# Side-chain requirements of a minibinder for UPF0223 protein AMD00_13710

The target was the UPF0223 protein AMD00_13710 from Bacillales.

Target sequence: MEYSYPFSTDWSTEEIVDVIAFFQAIEKAYETGVQREDLMSKYRRFKEIVPAMAEEKTIFREFEEVSGYVSYSIIKQMKDAPAGSKIKGESRKRK

Starting binder sequence: SHYLRVLLELAKNFTPEIMNIAIEAAKKTEEPDDLELIYEVFKNLIERVEDPKDMEKMFQFFISQAKYSKNPFKRKVFRNLTSALAPAVLARQ

Backbone model:
């Protein structure tokens, strides 16, 4: 993998793992699709670790810069989707 | 450094002893060119580690270096290694 997942020195080892699992679910949404309920569970855990909206926006922006994946778009789609849906990200812009 | 190049060759196979030697070498390594060799050593070990206890030991070590090393380049190296090992750690829960 060419990039690192978001990382904070304030997070415990378990919190680091859980944040990585969340961003792996974001990657999966763009690559193959992810089940809504799986993503929702990981997002809820991410919000426990990063409750402040301002910090969340910073982390999402940092991940987009290194990966090209837009996390907010996936979260919005998830919140709008019916239970049981597969969440699949739109193609990134053409270069 | 010659010592790290020898270690890189040894890391083409995994044993807990090789892993422990690599950990101790990494603790003492601060120069960028040597840290690049350390990175390659651990990439080889990540590809070959099978025992969950060894995975966890490396993972905890990588995180400790990424969090607490005073050297910014060293923190980045170990952040990258944390990301590289994380899939294997997560797959085992």
């Amino acid at each position: 993998m060419e990039y690192s997942y978001p990382f904070s020195t304030d997070w415990s080892t378990e919190e680091i793992v859980d944040v990585i699992a969340f961003f792996q679910a974001i990657e999966k949404a763009y690559e193959t699709g992810v089940q809504r309920e799986d993503l929702m569970s990981k997002y809820r855990r991410f919000k426990e670790i990063v409750p402040a909206m301002a910090e969340e926006k910073t982390i999402f922006r940092e991940f987009e810069e290194v990966s090209g994946y837009v996390s907010y778009s996936i979260i919005k789609q998830m919140k709008d989707a019916p239970a049981g849906s597969k969440i699949k990200g739109e193609s990134r812009k053409r270069k | 450094s010659h010592y790290l190049r020898v270690l890189l060759e040894l890391a083409k196979n995994f044993t807990p002893e090789i892993m422990n030697i690599a950990i101790e070498a990494a603790k003492k390594t601060e120069e960028p060119d040597d840290l690049e060799l350390i990175y390659e050593v651990f990439k080889n070990l990540i590809e070959r580690v099978e025992d969950p206890k060894d995975m966890e030991k490396m993972f905890q070590f990588f995180i400790s270096q990424a969090k607490y090393s005073k050297n910014p380049f060293k923190r980045k190296v170990f952040r990258n290694l944390t990301s590289a090992l994380a899939p294997a750690v997560l797959a085992r829960q």

All structures and binding effects described here were computed rather than measured, and experiments might show otherwise.

## The binding face of helices 4 and 5

Introduced together into binder helix 4, phenylalanine 59 to tyrosine and glutamine 60 to methionine severely compromised the predicted affinity. In the starting design, which served as the first baseline, Phe59 lay against target Val17 and Gln60 grazed target Thr13. The candidate could not be placed reliably on the target. A hydroxyl beside the nonpolar valine may have been costly, but the two substitutions were not separated, and neither was kept.

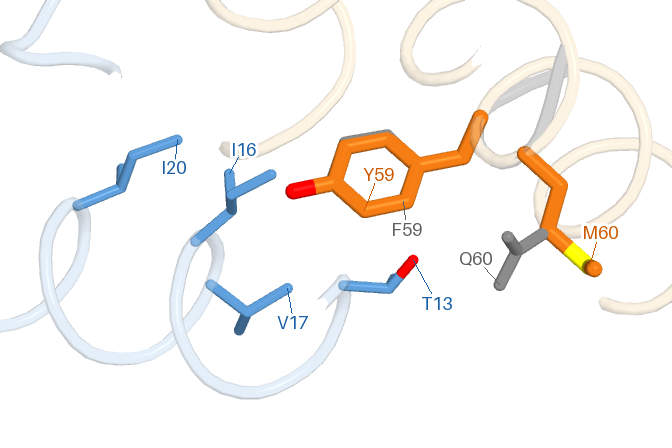
Phenylalanine 59 to tyrosine and glutamine 60 to methionine, laid onto the baseline pose, with old side chains in gray, new ones in orange and target Thr13, Ile16, Val17 and Ile20 in blue. Each close-up shows one of several predicted models, with close polar atoms joined by dashes; some don't hold up in repeat predictions, and the text doesn't count them.

Binding was next modelled for arginine 79 to tryptophan with serine 83 to aspartate, a pair in helix 5 that hurt it badly. Binder Arg79 had rested on target Ser4 and Phe7, while Ser83 had hydrogen-bonded to the backbone of target Tyr5. No dependable complex emerged. A rigid indole might have fitted this loop poorly, and aspartate would have brought a charge without serine's ability to donate a hydrogen bond.

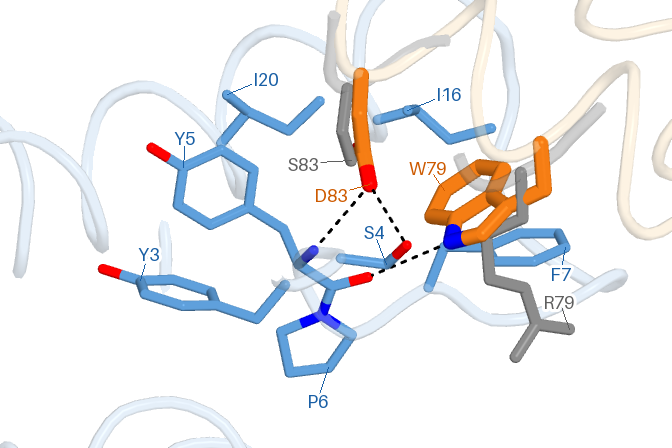
Arginine 79 to tryptophan and serine 83 to aspartate, beside target Ser4, Tyr5 and Phe7.

In the candidate carrying isoleucine 63 to methionine and serine 83 to methionine, the binder's predicted hold was far weaker. Its Ile63, in helix 4, had sat against target Thr13 and Ile16. The pair exchanged that branched side chain for a flexible one and removed the hydroxyl facing target Tyr5. Either could have mattered, and the bound arrangement was too uncertain to tell.

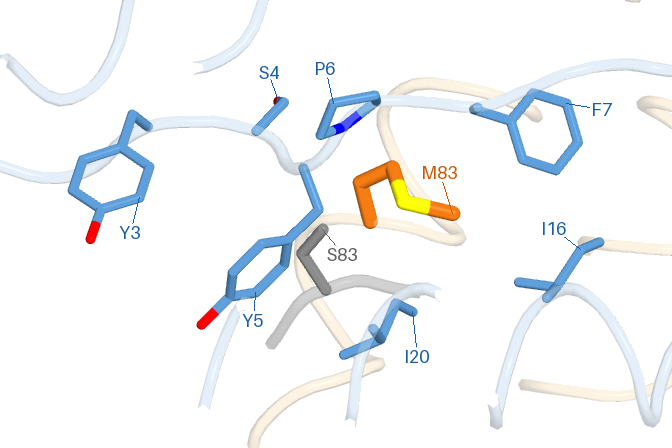
Serine 83 to methionine, beside the target loop from Tyr3 to Phe7.

For lysine 67 to tyrosine with arginine 79 to methionine, the prediction was sharply reduced binding. Binder Lys67, in helix 4, had touched target Phe7 and Thr9 and hydrogen-bonded to the backbone of target Trp11. Removing two long, positively charged donors from beside this loop could explain why no clear binding mode remained.

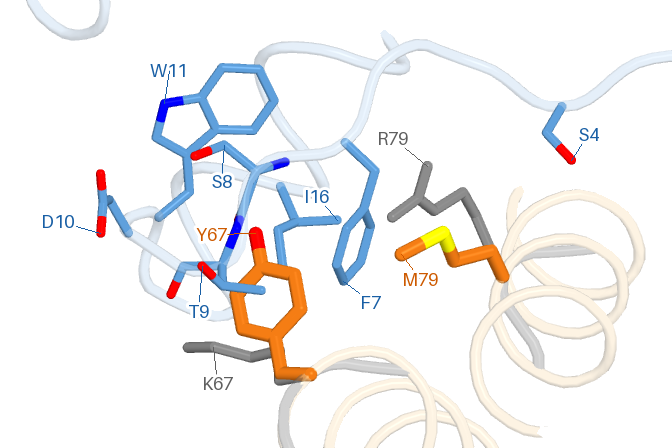
Lysine 67 to tyrosine and arginine 79 to methionine, laid onto the baseline pose near target Ser4, Phe7, Thr9 and Trp11.

The expected effect of lysine 67 to histidine with leucine 90 to phenylalanine was much weaker binding. Leu90, in binder helix 5, had covered target Val17 and Ala21. Histidine lacks lysine's reach, and phenylalanine may have been too bulky, although there was no trustworthy structure against which to check either idea. The starting design remained the baseline.

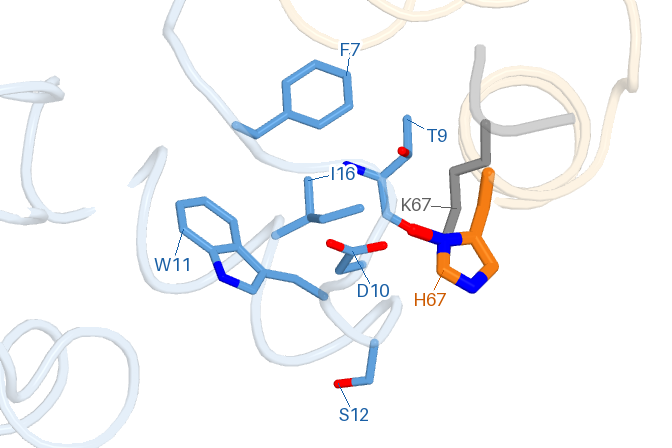
Lysine 67 to histidine, near target Phe7, Thr9, Asp10 and Trp11.

## The surface around target Phe7, Ile20 and Gln24

Placed alone in helix 5, threonine 82 to valine improved the predicted affinity. The threonine had no persistent partner on the target, whereas the valine brushed target Ile16 and Ile20. These side chains are nearly the same shape, so replacing a hydroxyl with a methyl group probably suited the nonpolar surroundings without demanding more room. This candidate became the baseline.

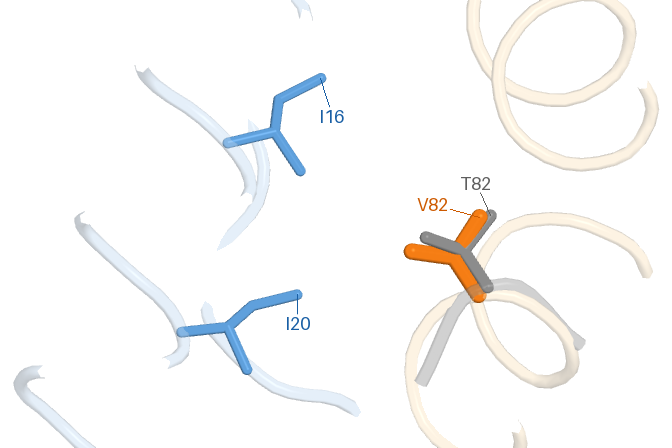
Threonine 82 to valine, with target Ile16 and Ile20.

Binding was evaluated for tyrosine 39 to threonine with alanine 66 to leucine, which were predicted to harm it greatly. Binder Tyr39, in helix 3, had made no lasting contact, while Ala66, in helix 4, had lain against target Phe7. The candidate had no well-defined position on the target. Leucine may have crowded the phenyl ring, though an effect of Thr39 on the binder's own fold could not be excluded.

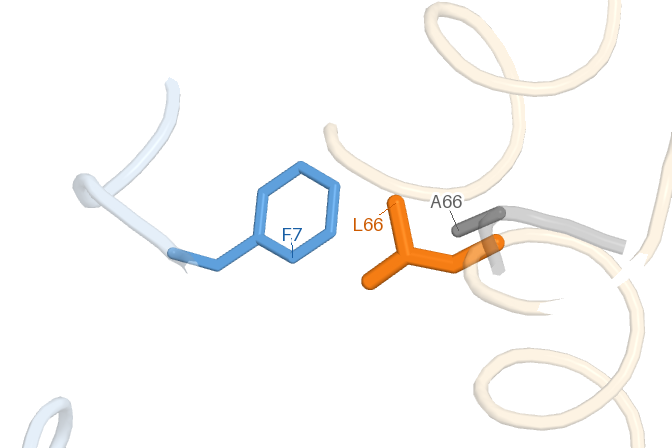
Alanine 66 to leucine, with target Phe7.

With lysine 43 to arginine and alanine 66 to threonine, the binder's modelled grip was weaker. Position 43, in helix 3, had no steady contact before or after. Binder Thr66 met target Thr9 instead of Phe7, and the neighbouring Lys67 lost its contacts with target Phe7 and Trp11. Binder Arg79 moved its hydrogen bond from the backbone of target Tyr5 to that of Phe7, and binder Phe59 and Val82 gained some packing. This mixed rearrangement suggested, without proving, that position 66 had little room beyond a methyl group.

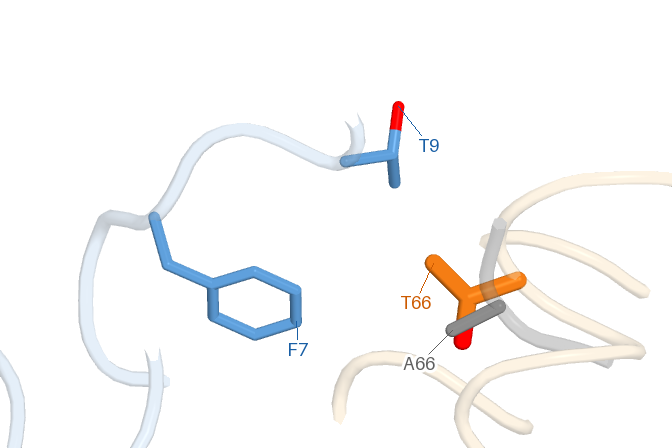
Alanine 66 to threonine, with target Phe7 and Thr9.

Serine 83 to methionine was then examined with leucine 90 to isoleucine, and the prediction was a steep loss of binding. In the baseline, Ser83 nestled against target Ser4 and Tyr5 and bonded to the Tyr5 backbone, while Leu90 met target Val17 and Ala21. As with the earlier replacements of Ser83, no credible complex was obtained, which pointed to a need for a small hydroxyl-bearing residue there.

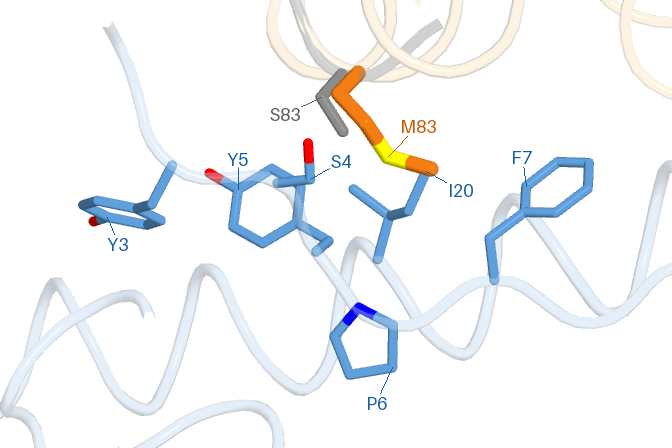
Serine 83 to methionine, with target Ser4, Tyr5, Phe7 and Ile20.

The computed effect of methionine 19 to arginine with proline 87 to serine was much stronger binding. Position 19, in helix 2, formed no stable target contact with either residue. In helix 5, Pro87 had only skimmed target Gln24, whereas Ser87 hydrogen-bonded to it. The binder also shifted, bringing its Tyr39 onto target Met1 and its Glu56 into a hydrogen bond with target Thr13. Its Ala66 and Lys67 left target Phe7, and the bond to target Trp11 disappeared, so those contacts were evidently dispensable in this pose.

Proline lacks the backbone hydrogen that a regular helix requires, and its removal may have let helix 5 settle differently, although a contribution from Arg19 remained possible. Both substitutions entered the baseline.

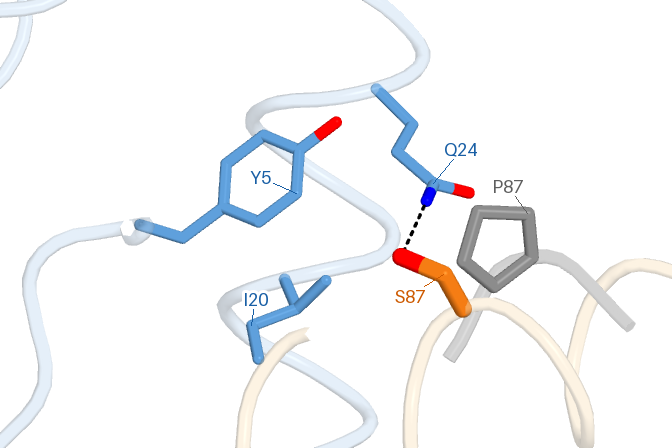
Proline 87 to serine, with target Tyr5, Ile20 and Gln24.

## Helix 4 and the target's N-terminal segment

Introduced into this baseline, tyrosine 39 to methionine and phenylalanine 59 to tyrosine lowered the predicted affinity. Binder Tyr59 still lay on target Thr13 and Val17, but Met39 did not retain the contact with target Met1. Binder Val77 and Asn80 also lost Met1, and binder Ala86 parted from target Val17. Either the released terminus or the added hydroxyl could have been responsible.

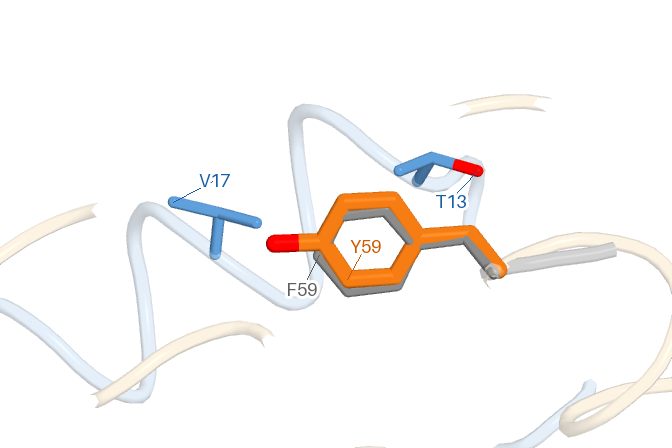
Phenylalanine 59 to tyrosine, with target Thr13 and Val17.

Binding was computed for lysine 67 to serine alone, which hurt it severely. In the shifted pose, binder Lys67 leaned on target Thr9 and formed a salt bridge with target Asp10. Serine kept the Thr9 contact and added a hydrogen bond to it, but the salt bridge was gone. Binder Arg79 also lost hydrogen bonds to target Ser4 and Phe7, as did binder Ser83 to Ser4. A short, neutral donor apparently could not replace the charge and reach of lysine.

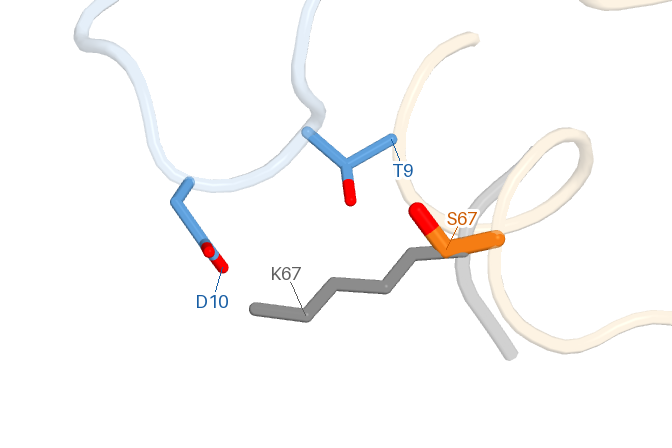
Lysine 67 to serine, with target Thr9 and Asp10.

In the candidate combining tyrosine 39 to valine with valine 77 to leucine, the predicted hold was essentially unchanged. Both original residues, in helices 3 and 5 respectively, had touched target Met1, and neither replacement did so consistently. Binder Asn80 and Ala86 again lost target Met1 and Val17. Because these losses were tolerated, Tyr59 became the likelier cause of the decline when it was paired with Met39. The baseline was retained.

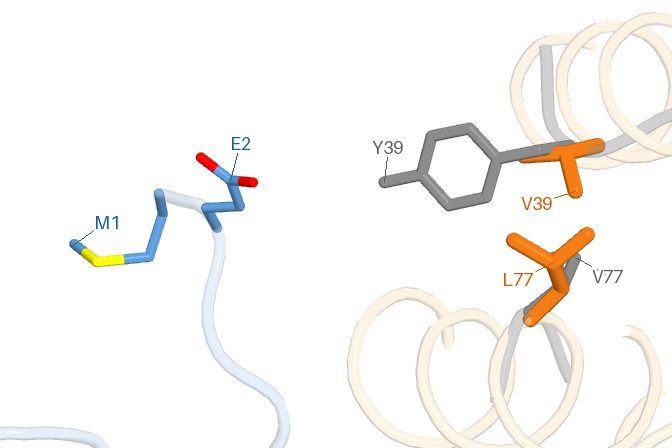
Tyrosine 39 to valine and valine 77 to leucine, with target Met1 and Glu2.

For phenylalanine 59 to threonine, the prediction was reduced binding. The ring had spanned target Thr13 and Val17, whereas threonine reached only Thr13. Farther away, binder Tyr39 and Val77 released target Met1, and the backbone of binder Arg79 lost its bond to target Ser4. Position 59 therefore seemed to need a large, wholly nonpolar side chain over Val17.

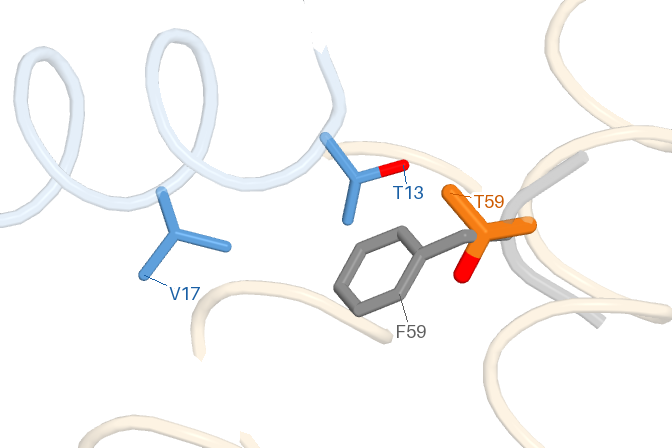
Phenylalanine 59 to threonine, with target Thr13 and Val17.

## The outer contacts of helix 5

The expected effect of leucine 90 to isoleucine was that binding became neither appreciably stronger nor weaker. Isoleucine preserved the contacts with target Val17, Ile20 and Ala21 and also touched Gln24. Although seen in a different baseline, this tolerance further implicated Met83 in the earlier pairing with Ile90. Leucine was kept.

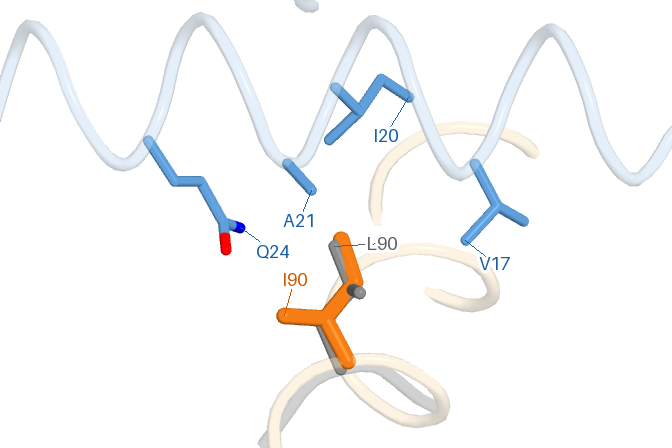
Leucine 90 to isoleucine, with target Val17, Ile20, Ala21 and Gln24.

Made at the same site, leucine 90 to asparagine compromised the modelled affinity. Asparagine hydrogen-bonded to target Gln24 and the Val17 backbone, but of leucine's packing partners it retained only Ala21. Binder Arg79 and Ser83 also lost their bonds to target Ser4. The new polar interactions probably failed to repay the lost hydrophobic burial.

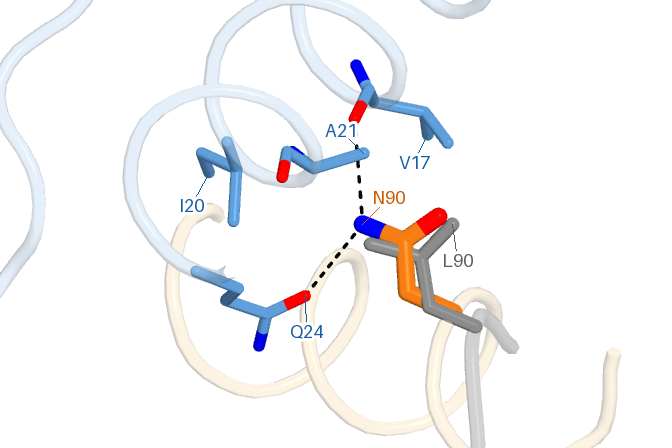
Leucine 90 to asparagine, with target Val17, Ile20, Ala21 and Gln24.

Binding was evaluated for leucine 10 to lysine with asparagine 80 to threonine, which were predicted to help it. Position 10, in helix 1, made no sustained target contact in either form, and position 80, in helix 5, touched target Met1 in both. These contacts did not explain the gain, and neither substitution could be credited alone. Both were carried forward.

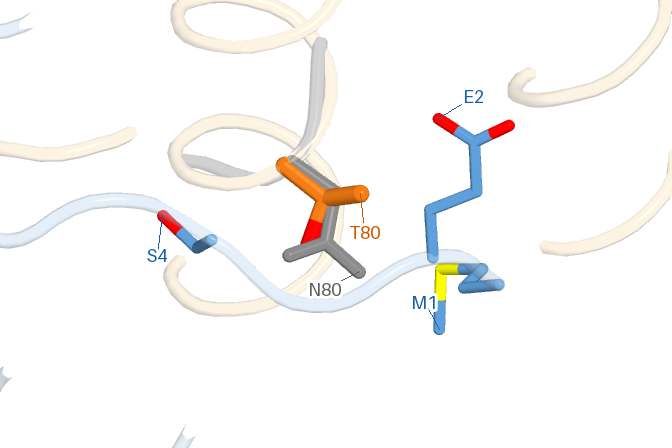
Asparagine 80 to threonine, with target Met1, Glu2 and Ser4.

## The interface as a whole

That candidate was the best overall, with a confidently modelled interface and far better predicted binding than the start. It carried leucine 10 to lysine, methionine 19 to arginine, asparagine 80 to threonine, threonine 82 to valine and proline 87 to serine.

Final binder sequence: SHYLRVLLEKAKNFTPEIRNIAIEAAKKTEEPDDLELIYEVFKNLIERVEDPKDMEKMFQFFISQAKYSKNPFKRKVFRTLVSALASAVLARQ

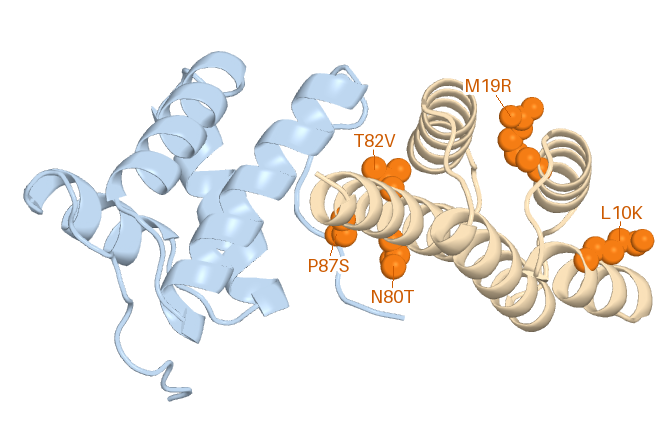
The final complex, with the target in pale blue, the binder in pale orange and the side chains that differ from the start as orange spheres.

The predictions favored a nonpolar face on binder helices 4 and 5. Its Phe59, Ala86 and Leu90 together covered target Val17, Ile20 and Ala21, while its Ile63 met target Ile16 and its Val82 met target Phe7. Position 59 preferred phenylalanine, position 82 preferred valine to threonine, and position 90 accepted leucine or isoleucine.

Around that face, they favored specific polar partners: a long, positive Lys67 for target Asp10, Arg79 and a small Ser83 for the target loop from Ser4 to Phe7, and Ser87 for target Gln24. The last three were tested only in paired substitutions. The packing of binder positions 39 and 77 on target Met1 appeared to matter little.

The changes to avoid, on these predictions, were a short, neutral residue at binder position 67 and small polar residues at 59 or 90. Less certainly, they also included tyrosine at 59, added bulk at 66, bulk or negative charge at 83, and proline at 87.